# Fitting a nanobody to a helical patch on ClpS

The surface this nanobody covers is mostly helical, with greasy methionine, valine and isoleucine side chains lying among polar and acidic ones. It belongs to ClpS, the ATP-dependent Clp protease adapter protein, from an unclassified Symploca.

Target sequence: MSVETIEKRSTARKHAPRYRVLLHNDDFNSMEYVVQVLISTVASLTQPEAVNIMMEAHISGIALVITCAQEHAEFYCETLKNNGLTSTMEPDE

Starting nanobody: DVQLQASGGGSVQAGGSLRLSCVASQNISSFYFMGWYRQVPGSQRERVALIYRGTPYYAGSVEGRFTISRDNAKNSIYLQMNNLKPEDSAVYYCRAFQLESYWGQGTQVTVSS

Folding the sequences together gives this model.
């Protein structure tokens, strides 16, 4: 009688590196426009959250928009830039 | 509609003080922020001071000399301006933001050397 050895292949973590999408202050776009672009770009943001992000960028020079998988972060960052905002992304430690 | 009424401007010698007031037509707790901006003819309006989520923030050029404050009972914000300099001469506007900006009519501050 043989015992079936189940070698459960421990799948390597499917945790993709996360990235932070950042908004930088800009003196060219109105606060109202920045809020509208944030809401239309990142559907999960509420209006109060978008206002907070805009205000943090305005006051501090930079604000976190969202932390997400690299593919989504690239899309968000590029879309924000295409709408005239200043955005960067960096790995989330 | 939100109405903002700015007042308290005037002429003062360098080193003097002025206190600006801004009264809102509705409860100021409904705004995400309220603040003061100033403009010299031919330039863009610049931020001077604001209150956001209870915390004051100042432009570097006025830090230590200006104090923004809020009185919710009087539906008002204030800007105490001390040690005024000629470069502080401008029209001062109060601003409130809820999802649109509402601006006061402005109050002139003139500082003579």
């Amino acid at each position: 009688m043989s015992v079936e050895t189940i070698e459960k292949r421990s799948t390597a973590r499917k945790h993709a590196p996360r990235y932070r999408v950042l908004l930088h202050n800009d003196d060219f776009n109105s606060m109202e426009y920045v809020v509208q672009v944030l809401i239309s770009t990142v559907a999960s943001l509420t209006q109060p959250e978008a206002v907070n992000i805009m205000m943090e960028a305005h006051i501090s020079g930079i604000a976190l928009v969202i932390t997400c998988a690299q593919e989504h972060a690239e899309f968000y960052c590029e879309t924000l830039k295409n709408n005239g905002l200043t955005s960067t992304m960096e790995p989330d430690e | 509609d939100v109405q903002l009424q700015a007042s308290g401007g005037g002429s003062v010698q360098a080193g003097g003080s002025l206190r600006l007031s801004c009264v809102a037509s509705q409860n100021i707790s409904s705004f995400y922020f309220m603040g003061w901006y100033r403009q010299v003819p031919g330039s863009q309006r610049e931020r001077v001071a604001l209150i956001y989520r209870g915390t004051p923030y100042y432009a570097g050029s006025v830090e230590g000399r200006f104090t923004i404050s809020r009185d919710n009972a009087k539906n008002s914000i204030y800007l105490q301006m001390n040690n005024l300099k000629p470069e502080d001469s401008a029209v001062y506007y109060c601003r409130a933001f809820q999802l649109e900006s509402y601006w006061g009519q402005g109050t002139q501050v003139t500082v003579s050397s």

All structures and binding changes here come from a computer model assessing predicted interfaces, and none is measured.

At the outset, all three binding loops (CDR1, CDR2 and CDR3) meet ClpS. The binder's Phe33 and Phe97 lie against target Met31, while its Leu50 and Tyr52 cover target Met55 and Ile59. Each variant is built from, and compared with, the working design, meaning the best one so far.

## Variant 1

Changing binder Tyr32 to Phe, Tyr52 to Asn and Ser101 to Ala weakens the modelled interaction. Originally, Tyr32 touches target Val51, while Tyr52 and Ser101 hydrogen-bond to target Asn52 and Glu32, respectively. All three replacements remove a hydroxyl, but the variant cannot be placed reliably on ClpS, and none can be blamed alone.

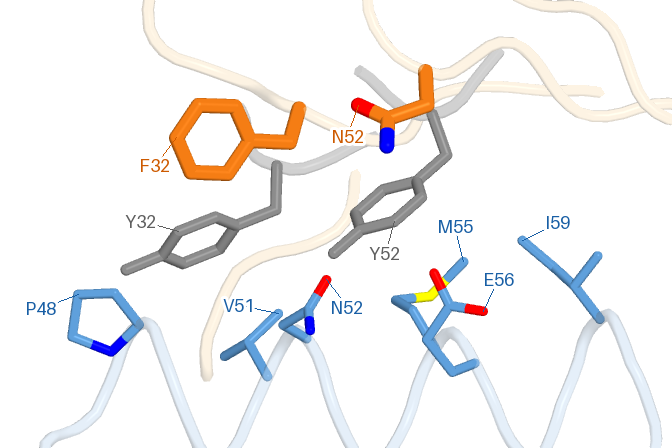
Tyr52 to Asn and Tyr32 to Phe, overlaid on the earlier pose near target Val51, Asn52 and Met55, with old side chains gray, new ones orange and target residues blue. Each close-up shows one of several predicted models, with close polar atoms joined by dashes; the description keeps to bonds found in a majority of the models.

## Variant 2

With Tyr32 to Trp, Arg95 to Tyr and Phe97 to Leu, the nanobody is predicted to bind far worse. Beforehand, these positions together cover target Met31, Glu32, Val51 and Met54, with Phe97 reaching them all. Losing that ring may matter, though no trustworthy structure emerges to show it.

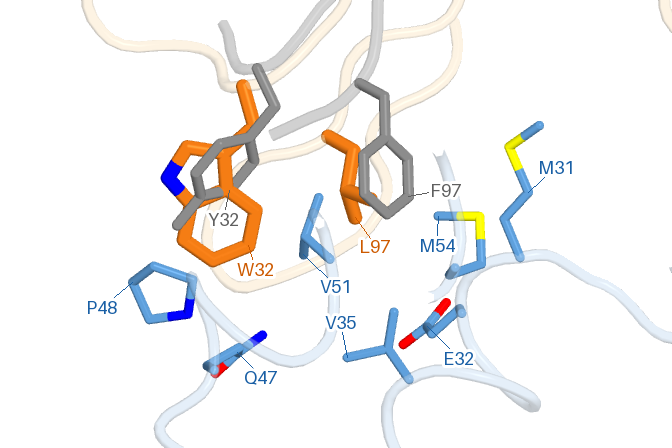
Phe97 to Leu and Tyr32 to Trp, near target Met31, Val51 and Met54.

## Variant 3

Binder Arg95 to Ser leaves predicted binding about the same. The short serine gives up arginine's contact with target Met31, while binder Tyr37 gains a hydrogen bond to target His58. One may offset the other, and the working design keeps arginine.

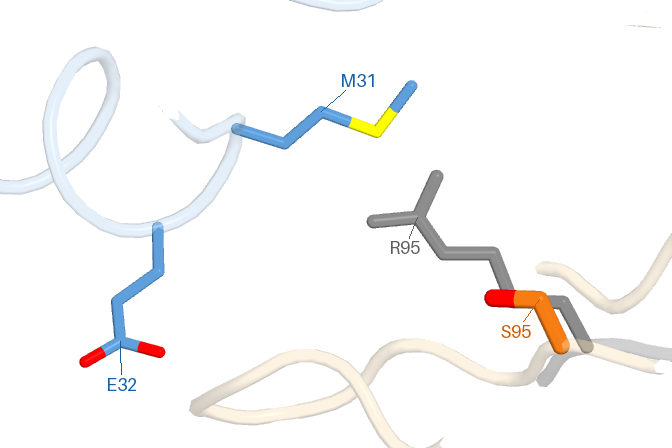
Arg95 to Ser, beside target Met31 and Glu32.

## Variant 4

The modelled interaction gets weaker on changing binder Leu50 to Thr. Leucine rests against target Met55 and Ile59, a hydrophobic pair that probably suits the shorter, more polar threonine less well. The new contacts are unknown because the variant's placement is uncertain.

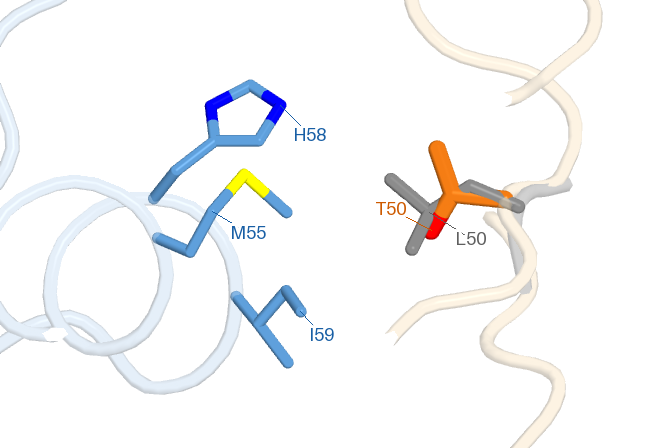
Leu50 to Thr, near target Met55, His58 and Ile59.

## Variant 5

Binder Leu99 to Gly makes the modelled interaction much stronger. Leucine only grazes target Glu32, Val35, Gln47 and Val51. Glycine still brushes Glu32 and Gln47, and binder Tyr32 gains a hydrogen bond to the latter. Shedding a bulky, little-used side chain may let the loops settle more comfortably. This becomes the working design.

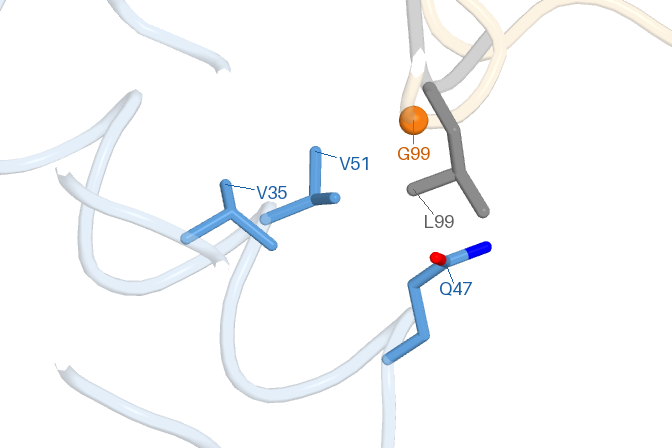
Leu99 to Gly, near target Val35, Gln47 and Val51.

## Variant 6

Combining Tyr32 to Pro, Phe33 to Leu and Tyr57 to Asp gives a nanobody predicted to bind far worse. Proline loses tyrosine's contacts with target Gln47, Pro48 and Val51, while leucine retains those with Met31 and Met55. Binder Asp57 trades packing against target Ile59 for a hydrogen bond to His58. The new bond apparently cannot compensate for removing three aromatic rings.

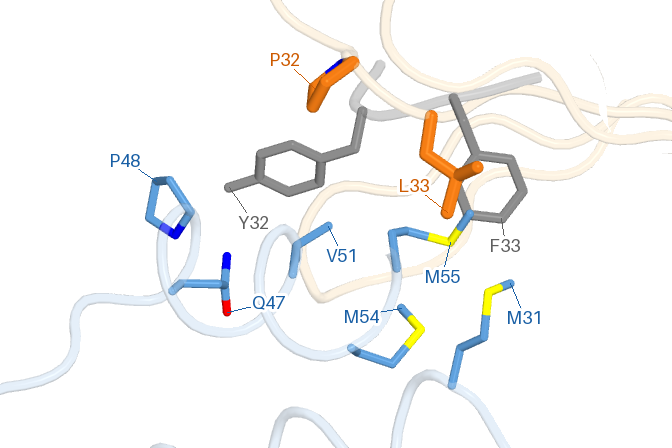
Phe33 to Leu and Tyr32 to Pro, near target Met31, Val51 and Met55.

## Variant 7

Predicted binding falls sharply with binder Phe97 to Gly. The ring spans target Met31, Glu32, Val51 and Met54, whereas glycine makes no lasting contact. Despite some gains elsewhere, hydrogen bonds from binder Tyr32 and Arg47 also vanish. This largely hydrophobic patch seems to need a broad side chain.

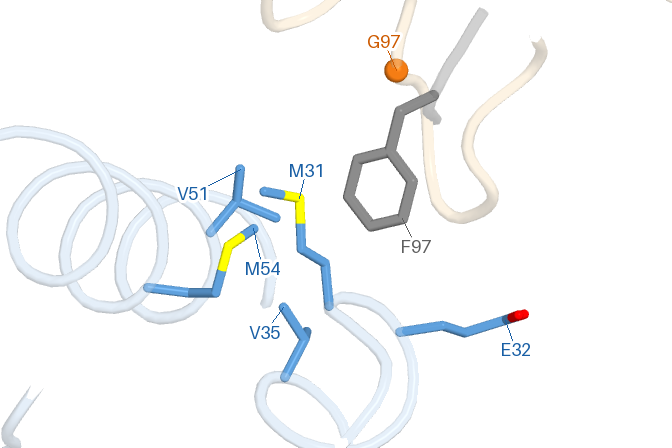
Phe97 to Gly, facing target Met31, Glu32, Val51 and Met54.

## Variant 8

On its own, binder Tyr32 to Val greatly weakens the modelled interaction. Tyrosine hydrogen-bonds to target Gln47 and leans on Pro48 and Val51. Valine, shorter and without a hydroxyl, merely skims Val51. Binder Arg47, Phe97 and Ser101 lose contacts too, suggesting that the disturbance spreads.

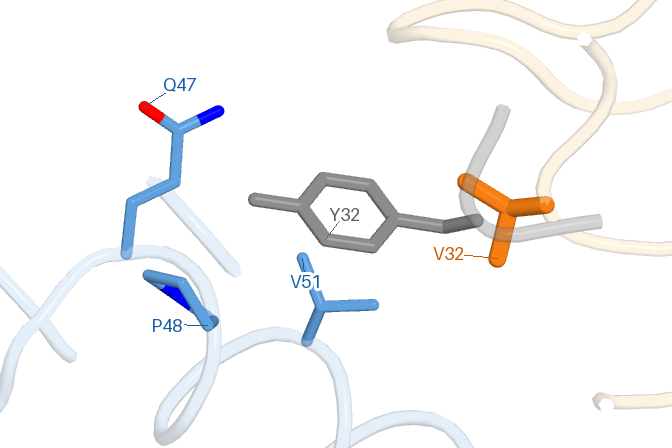
Tyr32 to Val, beside target Gln47, Pro48 and Val51.

## Variant 9

The nanobody carrying Tyr52 to Glu is predicted to bind much worse. Tyrosine hydrogen-bonds to target Asn52 and covers target Met55. Putting a charge beside that methionine is plausibly costly, although there is no dependable pose to inspect.

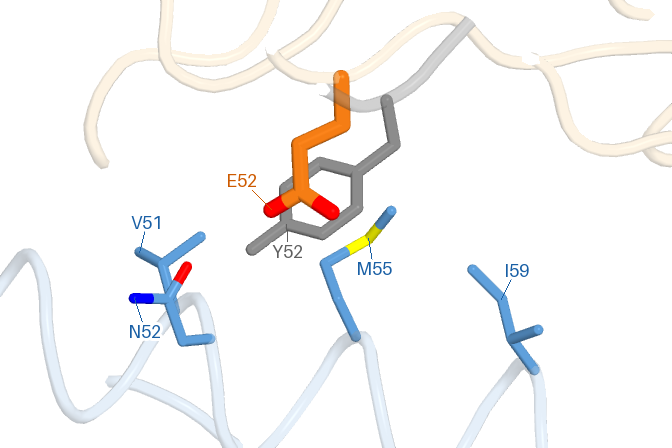
Tyr52 to Glu, near target Asn52, Met55 and Ile59.

## Variant 10

Together, binder Tyr32 to Val, Tyr52 to Trp and Phe97 to Trp strengthen the modelled interaction. Trp52 gives up tyrosine's hydrogen bond but spreads across target Asn52, Met55 and Ile59. Trp97 keeps phenylalanine's partners, and Val32 again only skims target Val51. In the framework, binder Tyr37 now hydrogen-bonds to target His58, while binder Arg47 switches from that histidine to the backbone of Ile59. Target Glu32 loses a salt bridge and a hydrogen bond.

Since valine alone is harmful, the larger rings probably make up for it, though neither is tested separately. All three replacements enter the working design.

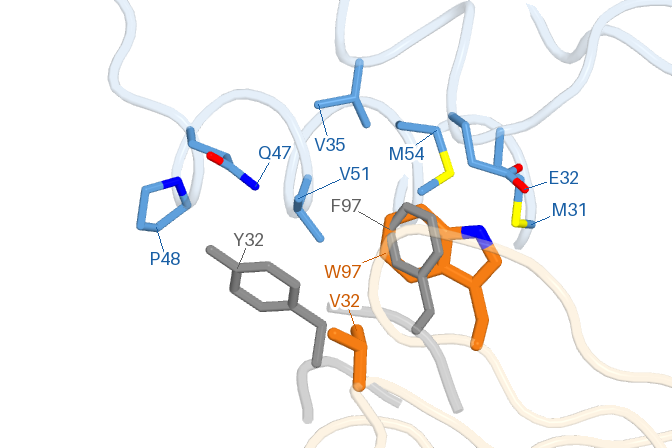
Phe97 to Trp and Tyr32 to Val, near target Met31, Val51 and Met54.

## Variant 11

Binder Thr55 to Lys makes little difference to predicted binding. Neither side chain holds a contact with ClpS, which may be why the added charge is tolerated. Threonine stays.

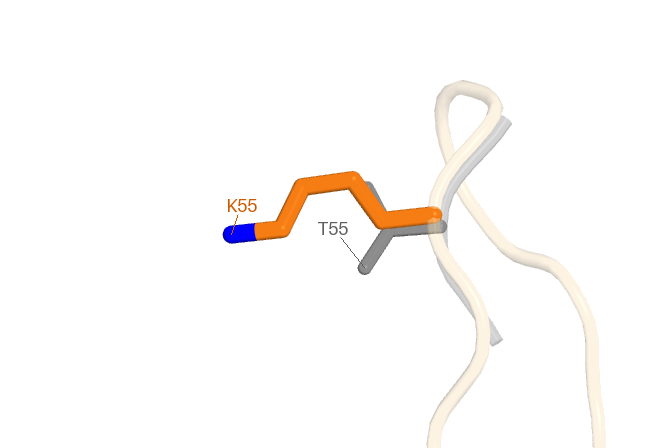
Thr55 to Lys, with no target residue close enough to draw.

## Variant 12

The modelled interaction holds steady on changing binder Gly99 to Ser. Both residues just brush target Glu32, so the earlier gain here probably reflects small size more than glycine's special flexibility. The working design retains glycine.

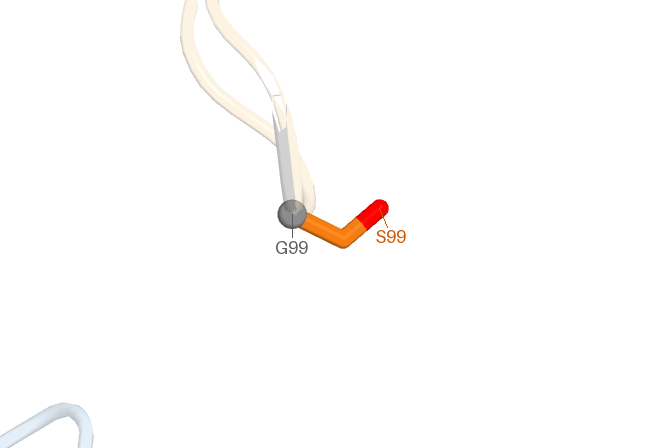
Gly99 to Ser, with no target residue near enough to show.

## Variant 13

With Arg95 to Asn, the nanobody is predicted to bind far worse. Asparagine loses the contact with target Met31, as serine does harmlessly in variant 3. This time, however, binder Tyr37 already bonds to target His58, so that possible compensation is unavailable. The cost of shortening a side chain may depend on the surrounding design.

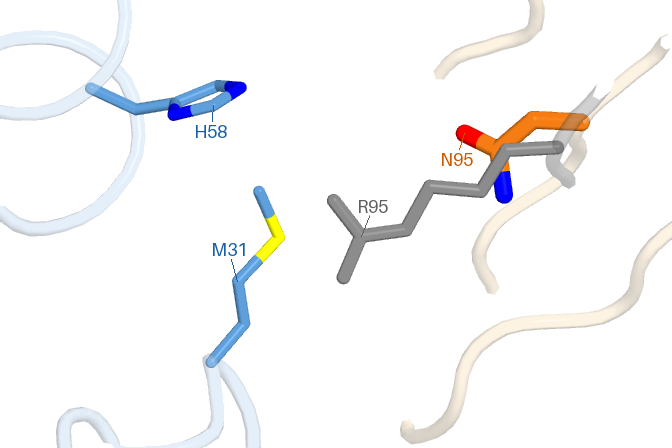
Arg95 to Asn, with target Met31 and His58.

## Variant 14

Predicted binding is essentially unchanged by binder Arg53 to His. The arginine hydrogen-bonds to target Asn52 in the starting design but by now hardly reaches it, and histidine is equally peripheral. The replacement is not kept.

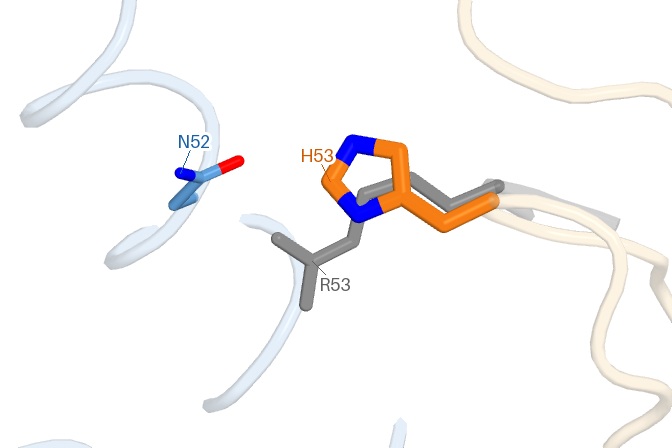
Arg53 to His, beside target Asn52.

## Variant 15

Changing binder Trp52 to Gln leaves the modelled interaction much weaker. Glutamine still meets target Met55 but loses tryptophan's packing against target Asn52 and Ile59. Alongside the glutamate result, this suggests that the site rewards a wide aromatic face.

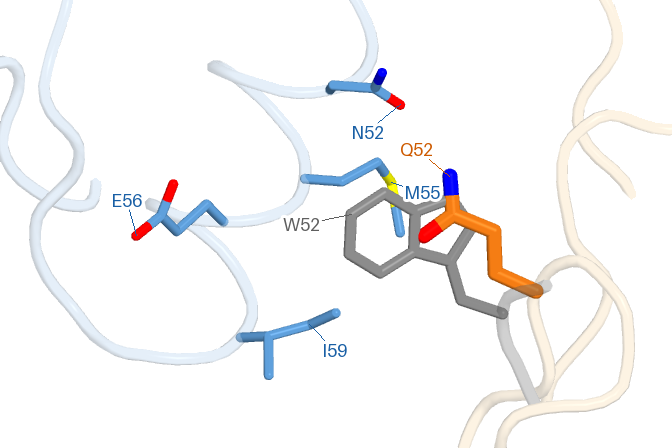
Trp52 to Gln, facing target Asn52, Met55 and Ile59.

## Variant 16

Binder Ser101 to Gly has no clear effect on predicted binding. The backbone hydrogen bond to target Glu32 survives, as it needs no binder side chain, although binder Glu100 stops touching that residue. Serine remains in the working design.

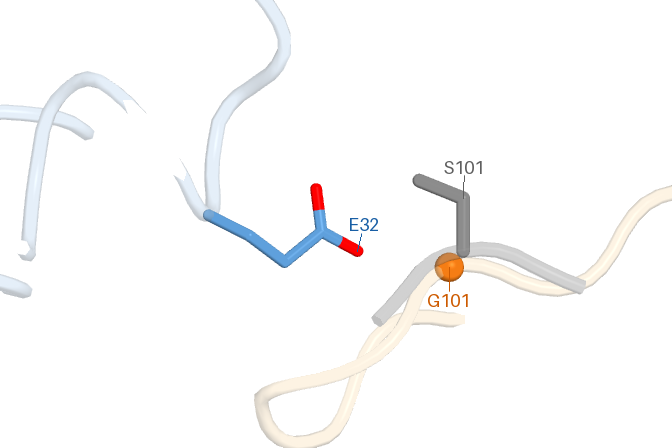
Ser101 to Gly, beside target Glu32.

## Variant 17

With Ser101 to Glu, the nanobody is predicted to bind better, and the replacement is kept. The backbone hydrogen bond to target Glu32 disappears, binder Glu100 loses its contact there, and the new glutamate finds no stable partner on ClpS. These contacts do not explain the gain.

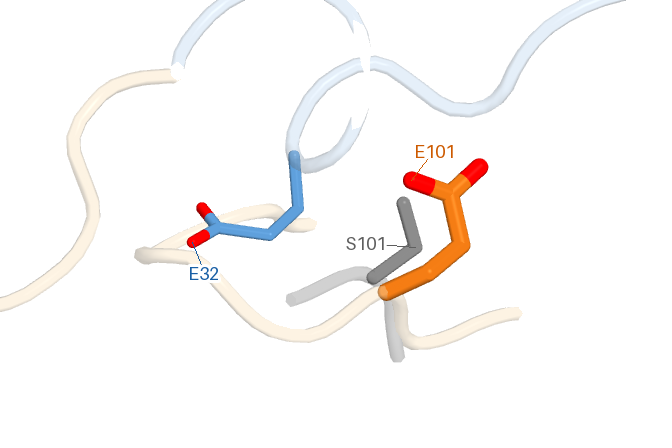
Ser101 to Glu, beside target Glu32.

## The resulting design

Variant 17 is the best overall, carrying Tyr32 to Val, Tyr52 to Trp, Phe97 to Trp, Leu99 to Gly and Ser101 to Glu. Its interface is confidently modelled, and it is predicted to bind far better than the starting nanobody.

Final sequence: DVQLQASGGGSVQAGGSLRLSCVASQNISSFVFMGWYRQVPGSQRERVALIWRGTPYYAGSVEGRFTISRDNAKNSIYLQMNNLKPEDSAVYYCRAWQGEEYWGQGTQVTVSS

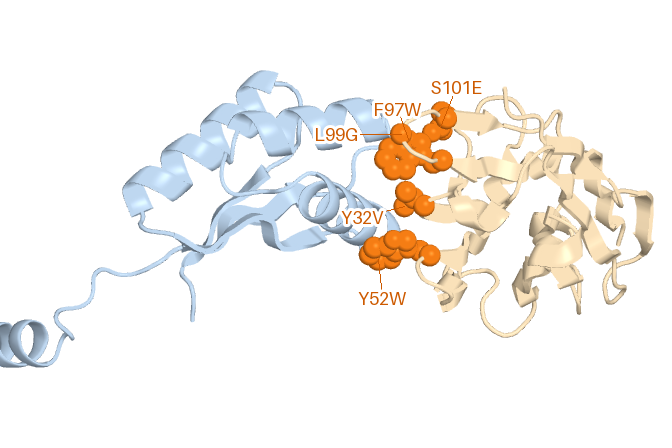
The final complex, with ClpS pale blue, the binder pale orange and side chains that differ from the start as orange spheres.

## What ClpS wants from a binder

The predictions favor large aromatic side chains at binder positions 52 and 97. The first covers target Asn52, Met55, Glu56 and Ile59, and the second covers target Met31, Glu32, Val51 and Met54. Around them, binder Phe33, Leu50, Tyr57 and Arg95 extend the packing over target Met31, Met55 and Ile59. The binder's framework adds hydrogen bonds through Tyr37 and Arg47. A small residue is preferred at binder position 99 and, for unclear reasons, glutamate at 101.

The binder replacements to avoid, by these predictions, are those that exchange the ring at 52 for a smaller polar or charged group, strip the ring from 97, or put threonine in place of the hydrophobic Leu50. Shortening Tyr32 or Arg95 is also risky, and needs judging together with the rest of the design.